User: The target is L-threonylcarbamoyladenylate synthase from Gammaproteobacteria, possibly a single domain of it: MTSAPHTSARVLTLGGIIAHQTDTVFGFACLPQEPILRRLAAIKQRAPQRGFILLAASIDQLDPYIDGRAEELERLTQVPSVPTTWLVTAAQNLPPSLLGEHNKIAVRLVCQQTLVALCRQVGPIASTSANISQQDTCADTAQLRTMFGPQIDYIETHAVAGTGQASRIIDCLSQEIIRA

The starting design is a 64-residue minibinder: MESDREAMEEFLEEHGDRLADRLLEEYREYAAQGNAESAEFIARQYRILIRLMDGDLSALDEIN

A model of the two together, with the target as the first chain:
């Protein structure tokens, strides 16, 4: 293992916010703890009601965050052909900023090796695109440093293949496509 | 591949002071707001980081 996932893992574990390439777009990440989530929302100038996506390496990591019906859990075991964020029935007492004003939590099971290794080491992580809310996502680390450098604790440079497009979003129980 | 100790020492040398300053500022902001639960969470992370920076790597056992 290179040192890249270890540095990101250490920053996350100590309560920091990282920027890194994900399986979709360049994103910000932090542990799903309310104090850190509020800081991330402020960096993005995002309303707290919007919530975040929870990335995980396995369904077991999601157990504290979901109250999934058997059908939802079964669908989460299936590997989608494209990066897919599922809206799943949320557990009680989640950090308010993670869930926002919704009763469903947005989760994505990652398959890319570096993201899997990161989540295995630190647990599930809250994730959002690397941009000011409603603006284009940063295309590379140089742009990210210019826009966010003082506010982000670590910018991961380890290469990860990403689609360049935000994930689709599907309500897991109803199968309604919220975003294609 | 570097050991976890070497990776942690390099991280602390390169990033530790900045992260410590950020955690302290966040602590002060939450304390000023009267948000004791958030302030205590941040204070715990800060104390762990300071112990690590002082060479006490056993502080890693308190991260959860």
């Amino acid at each position: 293992m290179t040192s890249a996932p270890h540095t990101s893992a250490r920053v996350l574990t100590l309560g920091g916010i990282i920027a890194h390439q994900t399986d979709t777009v360049f994103g910000f990440a932090c542990l799903p703890q309310e104090p850190i989530l509020r800081r991330l929302a402020a960096i993005k100038q995002r309303a707290p009601q919007r919530g975040f996506i929870l990335l995980a390496a396995s369904i077991d990591q999601l157990d504290p965050y979901i109250d999934g019906r058997a059908e939802e859990l079964e669908r989460l075991t299936q590997v989608p052909s494209v990066p897919t964020t599922w809206l799943v029935t949320a557990a009680q007492n989640l950090p308010p900023s993670l869930l926002g004003e919704h009763n469903k939590i947005a989760v994505r099971l990652v398959c890319q090796q570096t993201l899997v290794a990161l989540c295995r080491q630190v647990g599930p992580i809250a994730s959002t695109s690397a941009n000011i809310s409603q603006q284009d996502t940063c295309a590379d680390t140089a742009q990210l440093r210019t826009m966010f450098g003082p506010q982000i604790d670590y910018i991961e440079t380890h290469a990860v293949a990403g689609t360049g497009q935000a994930s689709r979003i599907i309500d897991c129980l109803s199968q309604e496509i919220i975003r294609a | 591949m570097e050991s976890d100790r070497e990776a942690m020492e390099e991280f602390l040398e390169e990033h530790g002071d900045r992260l410590a300053d950020r955690l302290l500022e966040e602590y002060r902001e939450y304390a000023a707001q009267g948000n004791a639960e958030s302030a205590e969470f941040i204070a715990r992370q800060y104390r762990i980081l300071i112990r690590l920076m002082d060479g006490d790597l056993s502080a890693l056992d308190e991260i959860n």

Where does it sit?

Model: Its three helices lie against the target helix carrying T7, R10, T13 and L14, with F11 and L49 among the binder residues packing there. The binder also reaches target P35 and R39, and the loop carrying D153 and Y154. All structures and binding effects described here are computed rather than measured.

User: What does H15K do in the first trial?

Model: Predicted affinity is much higher, and this design becomes the parent sequence, the basis for further replacements and comparisons. In binder helix 1, H15 packs against target Y154. K15 instead lies against target D153 and hydrogen-bonds to the backbone of target G149 and I152. Lysine's long, flexible side chain probably suits these backbone oxygens beside an acidic residue. The whole binder also shifts, gaining contacts with target H6 and T7 and losing some around P35, so the benefit may not be purely local.

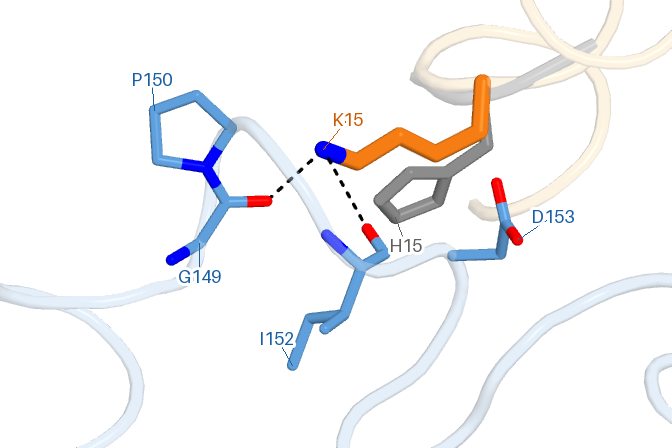
H15K near target G149, P150, I152 and D153, with the old binder laid onto the new pose, the old side chain gray, the new one orange and target residues blue. The close-ups each come from a single predicted structure, whose polar contacts are dashed; a bond that most other predictions lack is treated as absent in the text.

User: What about L52F in helix 2?

Model: The modelled interface deteriorates sharply. L52 only grazes target L14, and F52 finds no lasting contact with the target. Binder L19 and E26 also lose their packing against target G16 and P35. The larger ring may disturb how the binder's helices fit together.

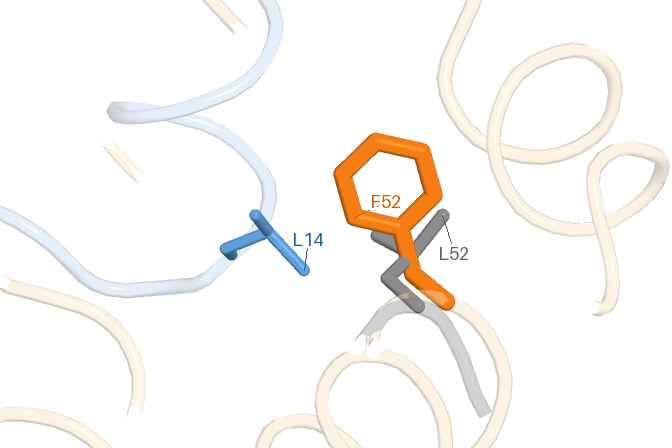
L52F beside target L14.

User: How do R18N and I63L fare together?

Model: The pair is computed to be favorable, and both join K15 in the parent sequence. In helix 1, R18 hydrogen-bonds to the backbone of target P150, whereas N18 makes no steady contact. In helix 3, L63 keeps the isoleucine's packing on target T13 and L14 and also reaches R10. Binder Q45 gains a hydrogen bond to target Q33. Leucine's different branching may fit the target helix better, but neither replacement is tried alone, so the credit cannot be assigned.

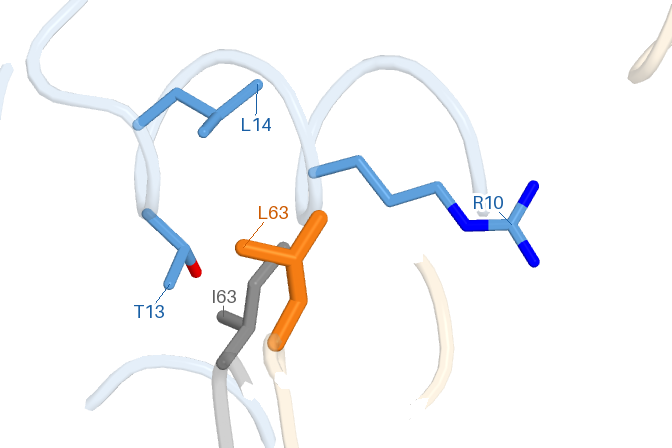
I63L with target R10, T13 and L14.

User: What happens with D4P and Q45R?

Model: Together they are predicted to weaken binding. Near the start of helix 1, P4 still packs on target H6 but lacks D4's backbone hydrogen bond to target T7. In helix 2, R45 keeps the glutamine's contacts with target L14 and the T13 backbone, but not its hydrogen bond to Q33. Either change could be responsible.

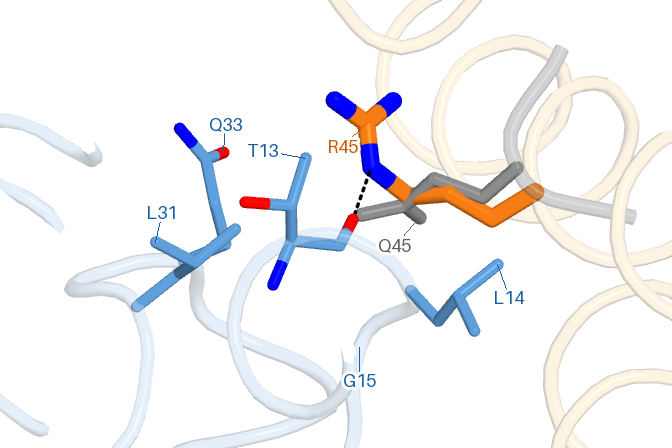
Q45R among target T13, L14, G15, L31 and Q33.

User: And D4P alone?

Model: Predicted affinity is much lower. Here P4 keeps both the packing on target H6 and the backbone hydrogen bond to T7, so its own contacts do not explain the drop, although binder Q45 loses its bond to target Q33. Aspartate often stabilizes the start of a helix, and that role may matter here. Since D4P is costly alone, the previous result cannot be blamed on Q45R.

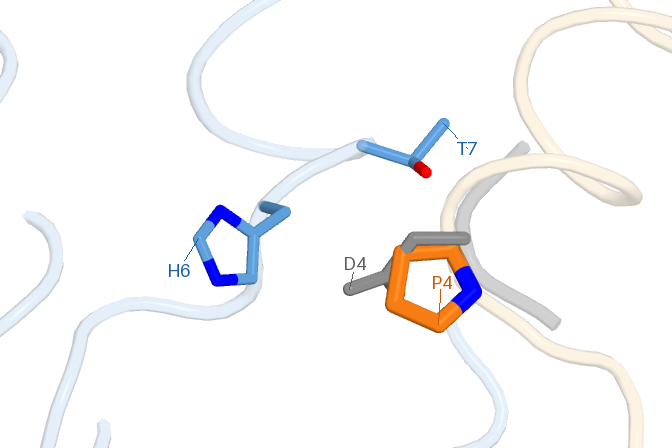
D4P beside target H6 and T7.

User: What if D4P is paired with M8F?

Model: The modelled interface deteriorates. P4 again keeps the contacts of D4. One turn along helix 1, M8 packs on target R10, while F8 spreads across T7, R10 and L14 and makes a backbone hydrogen bond to T7. Binder A7 loses touch with target Y154, and Q45 with Q33. The setback is smaller than with D4P alone, so the ring may offset part of its cost.

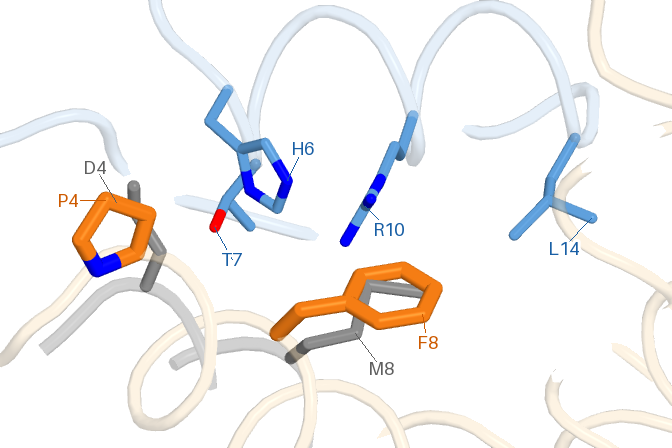
M8F and D4P with target H6, T7, R10 and L14.

User: What does R5E do?

Model: Predicted affinity is essentially unchanged, and the parent sequence keeps R5. Neither side chain at this helix 1 position holds a steady contact with the target, which probably explains why reversing the charge matters so little.

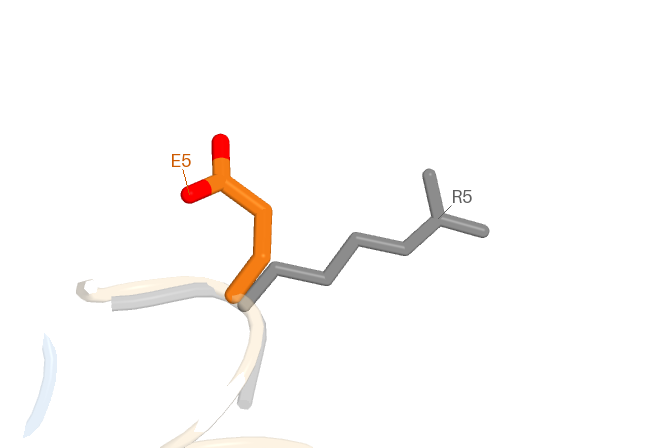
R5E, with no target residue close enough to be drawn.

User: How about D4P with S38N?

Model: This combination is computed to be strongly unfavorable. P4 packs on target H6 without the backbone hydrogen bond to T7. In helix 2, N38 reaches target P35, which S38 does not steadily touch, but binder E26 loses its own packing on P35 and E29 loses its salt bridge to target R38. D4P alone costs about as much, leaving the effect of N38 unclear.

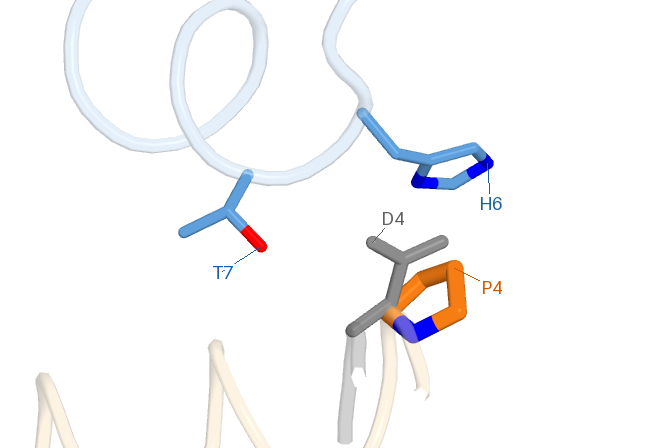
D4P next to target H6 and T7.

User: And S38N with A7E?

Model: They are predicted to weaken binding greatly. In helix 1, A7 packs against target T7 and Y154. E7 hydrogen-bonds to both, and N38 again touches target P35. However, binder D4 loses its backbone bond to target T7, K15 its packing on D153, and E26 its packing on P35. The new bonds may not repay the cost of fitting a larger, charged group into alanine's space, though N38 could also be responsible.

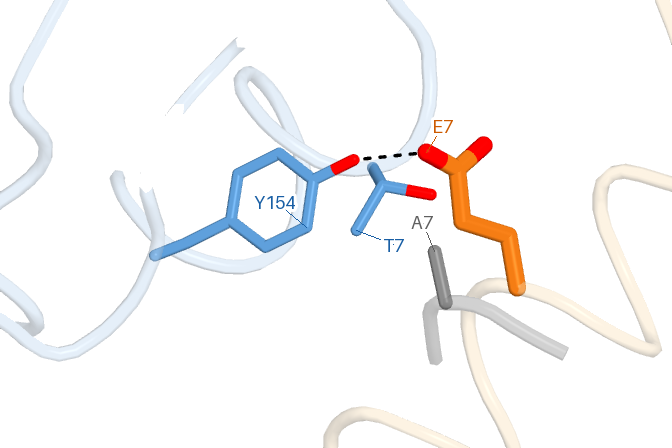
A7E with target T7 and Y154.

User: What comes of M8F and R44K?

Model: The modelled interface is about as good as before, and neither replacement is kept. F8 again adds target T7 and L14 to the methionine's contact with R10, while neither R44 nor K44 in helix 2 steadily touches the target. The aromatic ring appears tolerated, but broader contact brings no clear gain in this pairing.

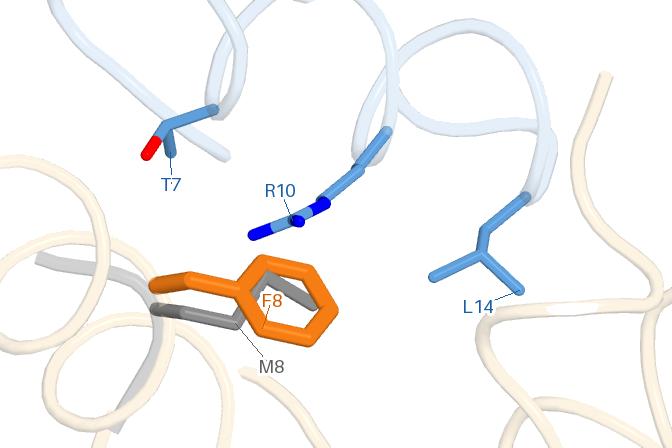
M8F against target T7, R10 and L14.

User: What about A7Y with L49I?

Model: Predicted affinity is far lower. Y7 only brushes target T7 and lacks alanine's contact with Y154. In helix 2, L49 packs on target L14, which I49 hardly reaches. The binder also loses D4's backbone bond to target T7 and E29's salt bridge to target R38. Tyrosine may be too bulky, and isoleucine may branch too near the backbone, but their effects cannot be separated.

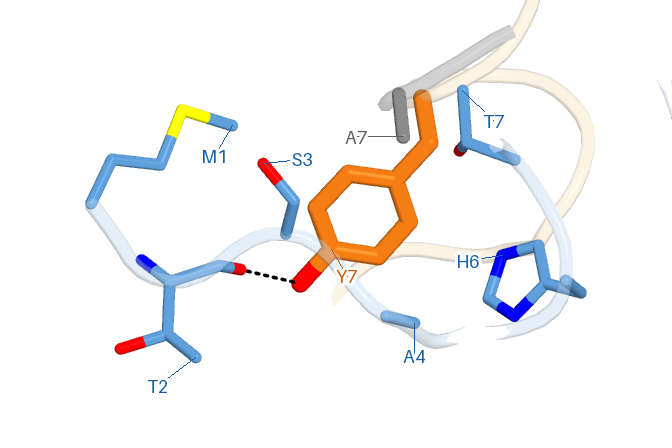
A7Y, with the old binder laid onto the new pose, near target M1, T2, S3, A4, H6 and T7.

User: What does L49M do?

Model: It is computed to be highly unfavorable. M49 still packs on target L14, and binder L52 joins it, while Q45 loses its hydrogen bond to target Q33. These modest differences do not fully explain the result. Together with the isoleucine trial, it suggests that leucine's particular shape matters, beyond being hydrophobic.

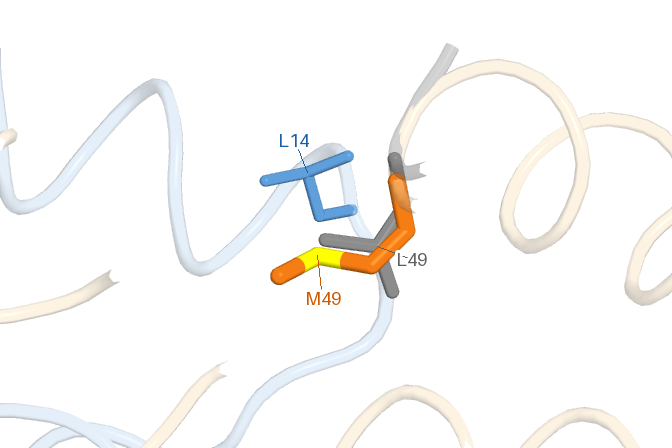
L49M beside target L14.

User: And L19I in helix 1?

Model: The modelled interface deteriorates markedly. L19 rests on target G16, whereas I19 packs on D153 instead. Binder R22 gains a salt bridge to target D153, but the E26 contact with target P35, the E29 bridge to R38 and the Q45 bond to Q33 all disappear. Glycine leaves the target backbone exposed, and leucine may reach into that shallow spot better than isoleucine can.

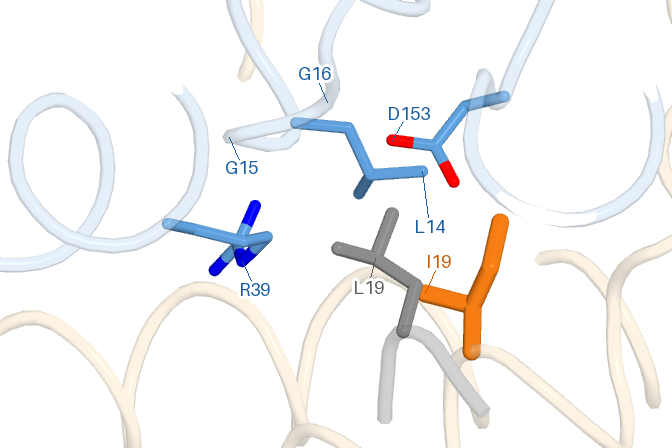
L19I among target L14, G15, G16, R39 and D153.

User: How does F41W fare?

Model: It is computed to be roughly neutral, so F41 stays. In helix 2, F41 packs on target Q33, and the larger W41 adds L31 and I36. Binder Q45 loses its hydrogen bond to target Q33. There seems to be room for either ring, with the extra packing perhaps balanced by that loss.

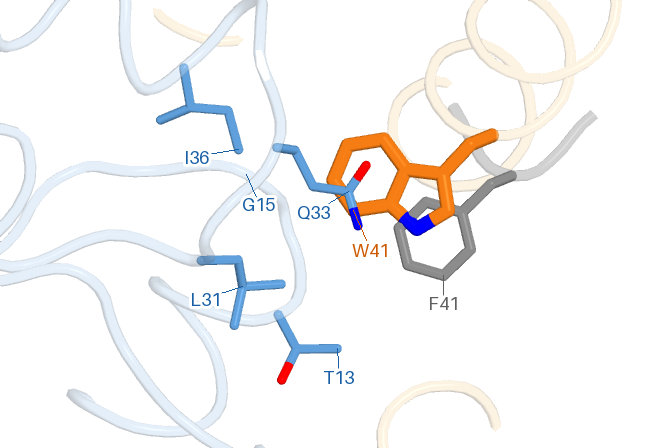
F41W with target T13, G15, L31, Q33 and I36.

User: What about D4A with I50V?

Model: The pair is predicted to weaken binding substantially. A4 keeps the packing on target H6 but loses the backbone bond to T7. Binder A7, R22 and E26 lose their packing on target Y154, R39 and P35, respectively. Neither I50 nor V50 in helix 2 steadily touches the target, though the smaller valine could loosen the binder's own packing. The outcome fits a preference for aspartate at position 4 without isolating it.

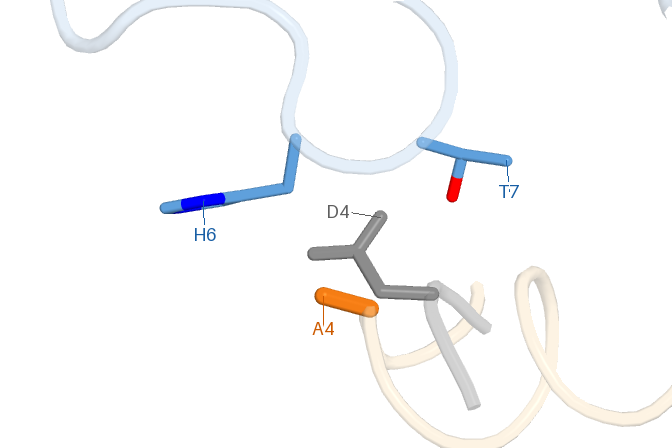
D4A beside target H6 and T7.

User: Which design is best overall?

Model: The parent sequence carrying H15K, R18N and I63L has a confidently modelled interface and much higher predicted affinity than the start: MESDREAMEEFLEEKGDNLADRLLEEYREYAAQGNAESAEFIARQYRILIRLMDGDLSALDELN

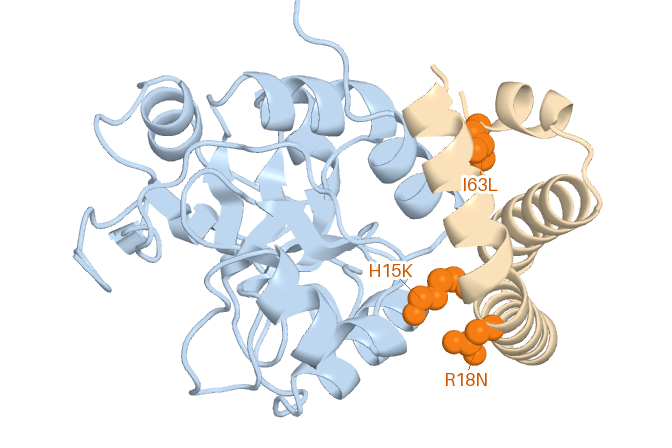
The whole final complex, with the target pale blue, the binder pale orange and side chains that differ from the start as orange spheres.

User: What does this target want from a binder?

Model: The predictions favor lysine at binder position 15, hydrogen-bonding to the backbone of target G149, P150 and I152 beside D153. They also favor closely fitted aliphatic packing: L19 on target G16, and I48, L49 and L63 around target L14, with L63 supported only in combination with N18. Aspartate is preferred at position 4, and a small residue possibly at 7.

In the model, binder E26 and E29 pair with target R39 and R38, and Q45 hydrogen-bonds to target T13 and Q33, though none is tested alone. Position 5 tolerates either charge, 41 takes either aromatic residue tried, and 8 appears to accept phenylalanine.

The predictions argue against proline at 4, isoleucine at 19, methionine at 49 and phenylalanine at 52. Added contacts are not enough to raise predicted affinity, particularly when existing ones are lost elsewhere.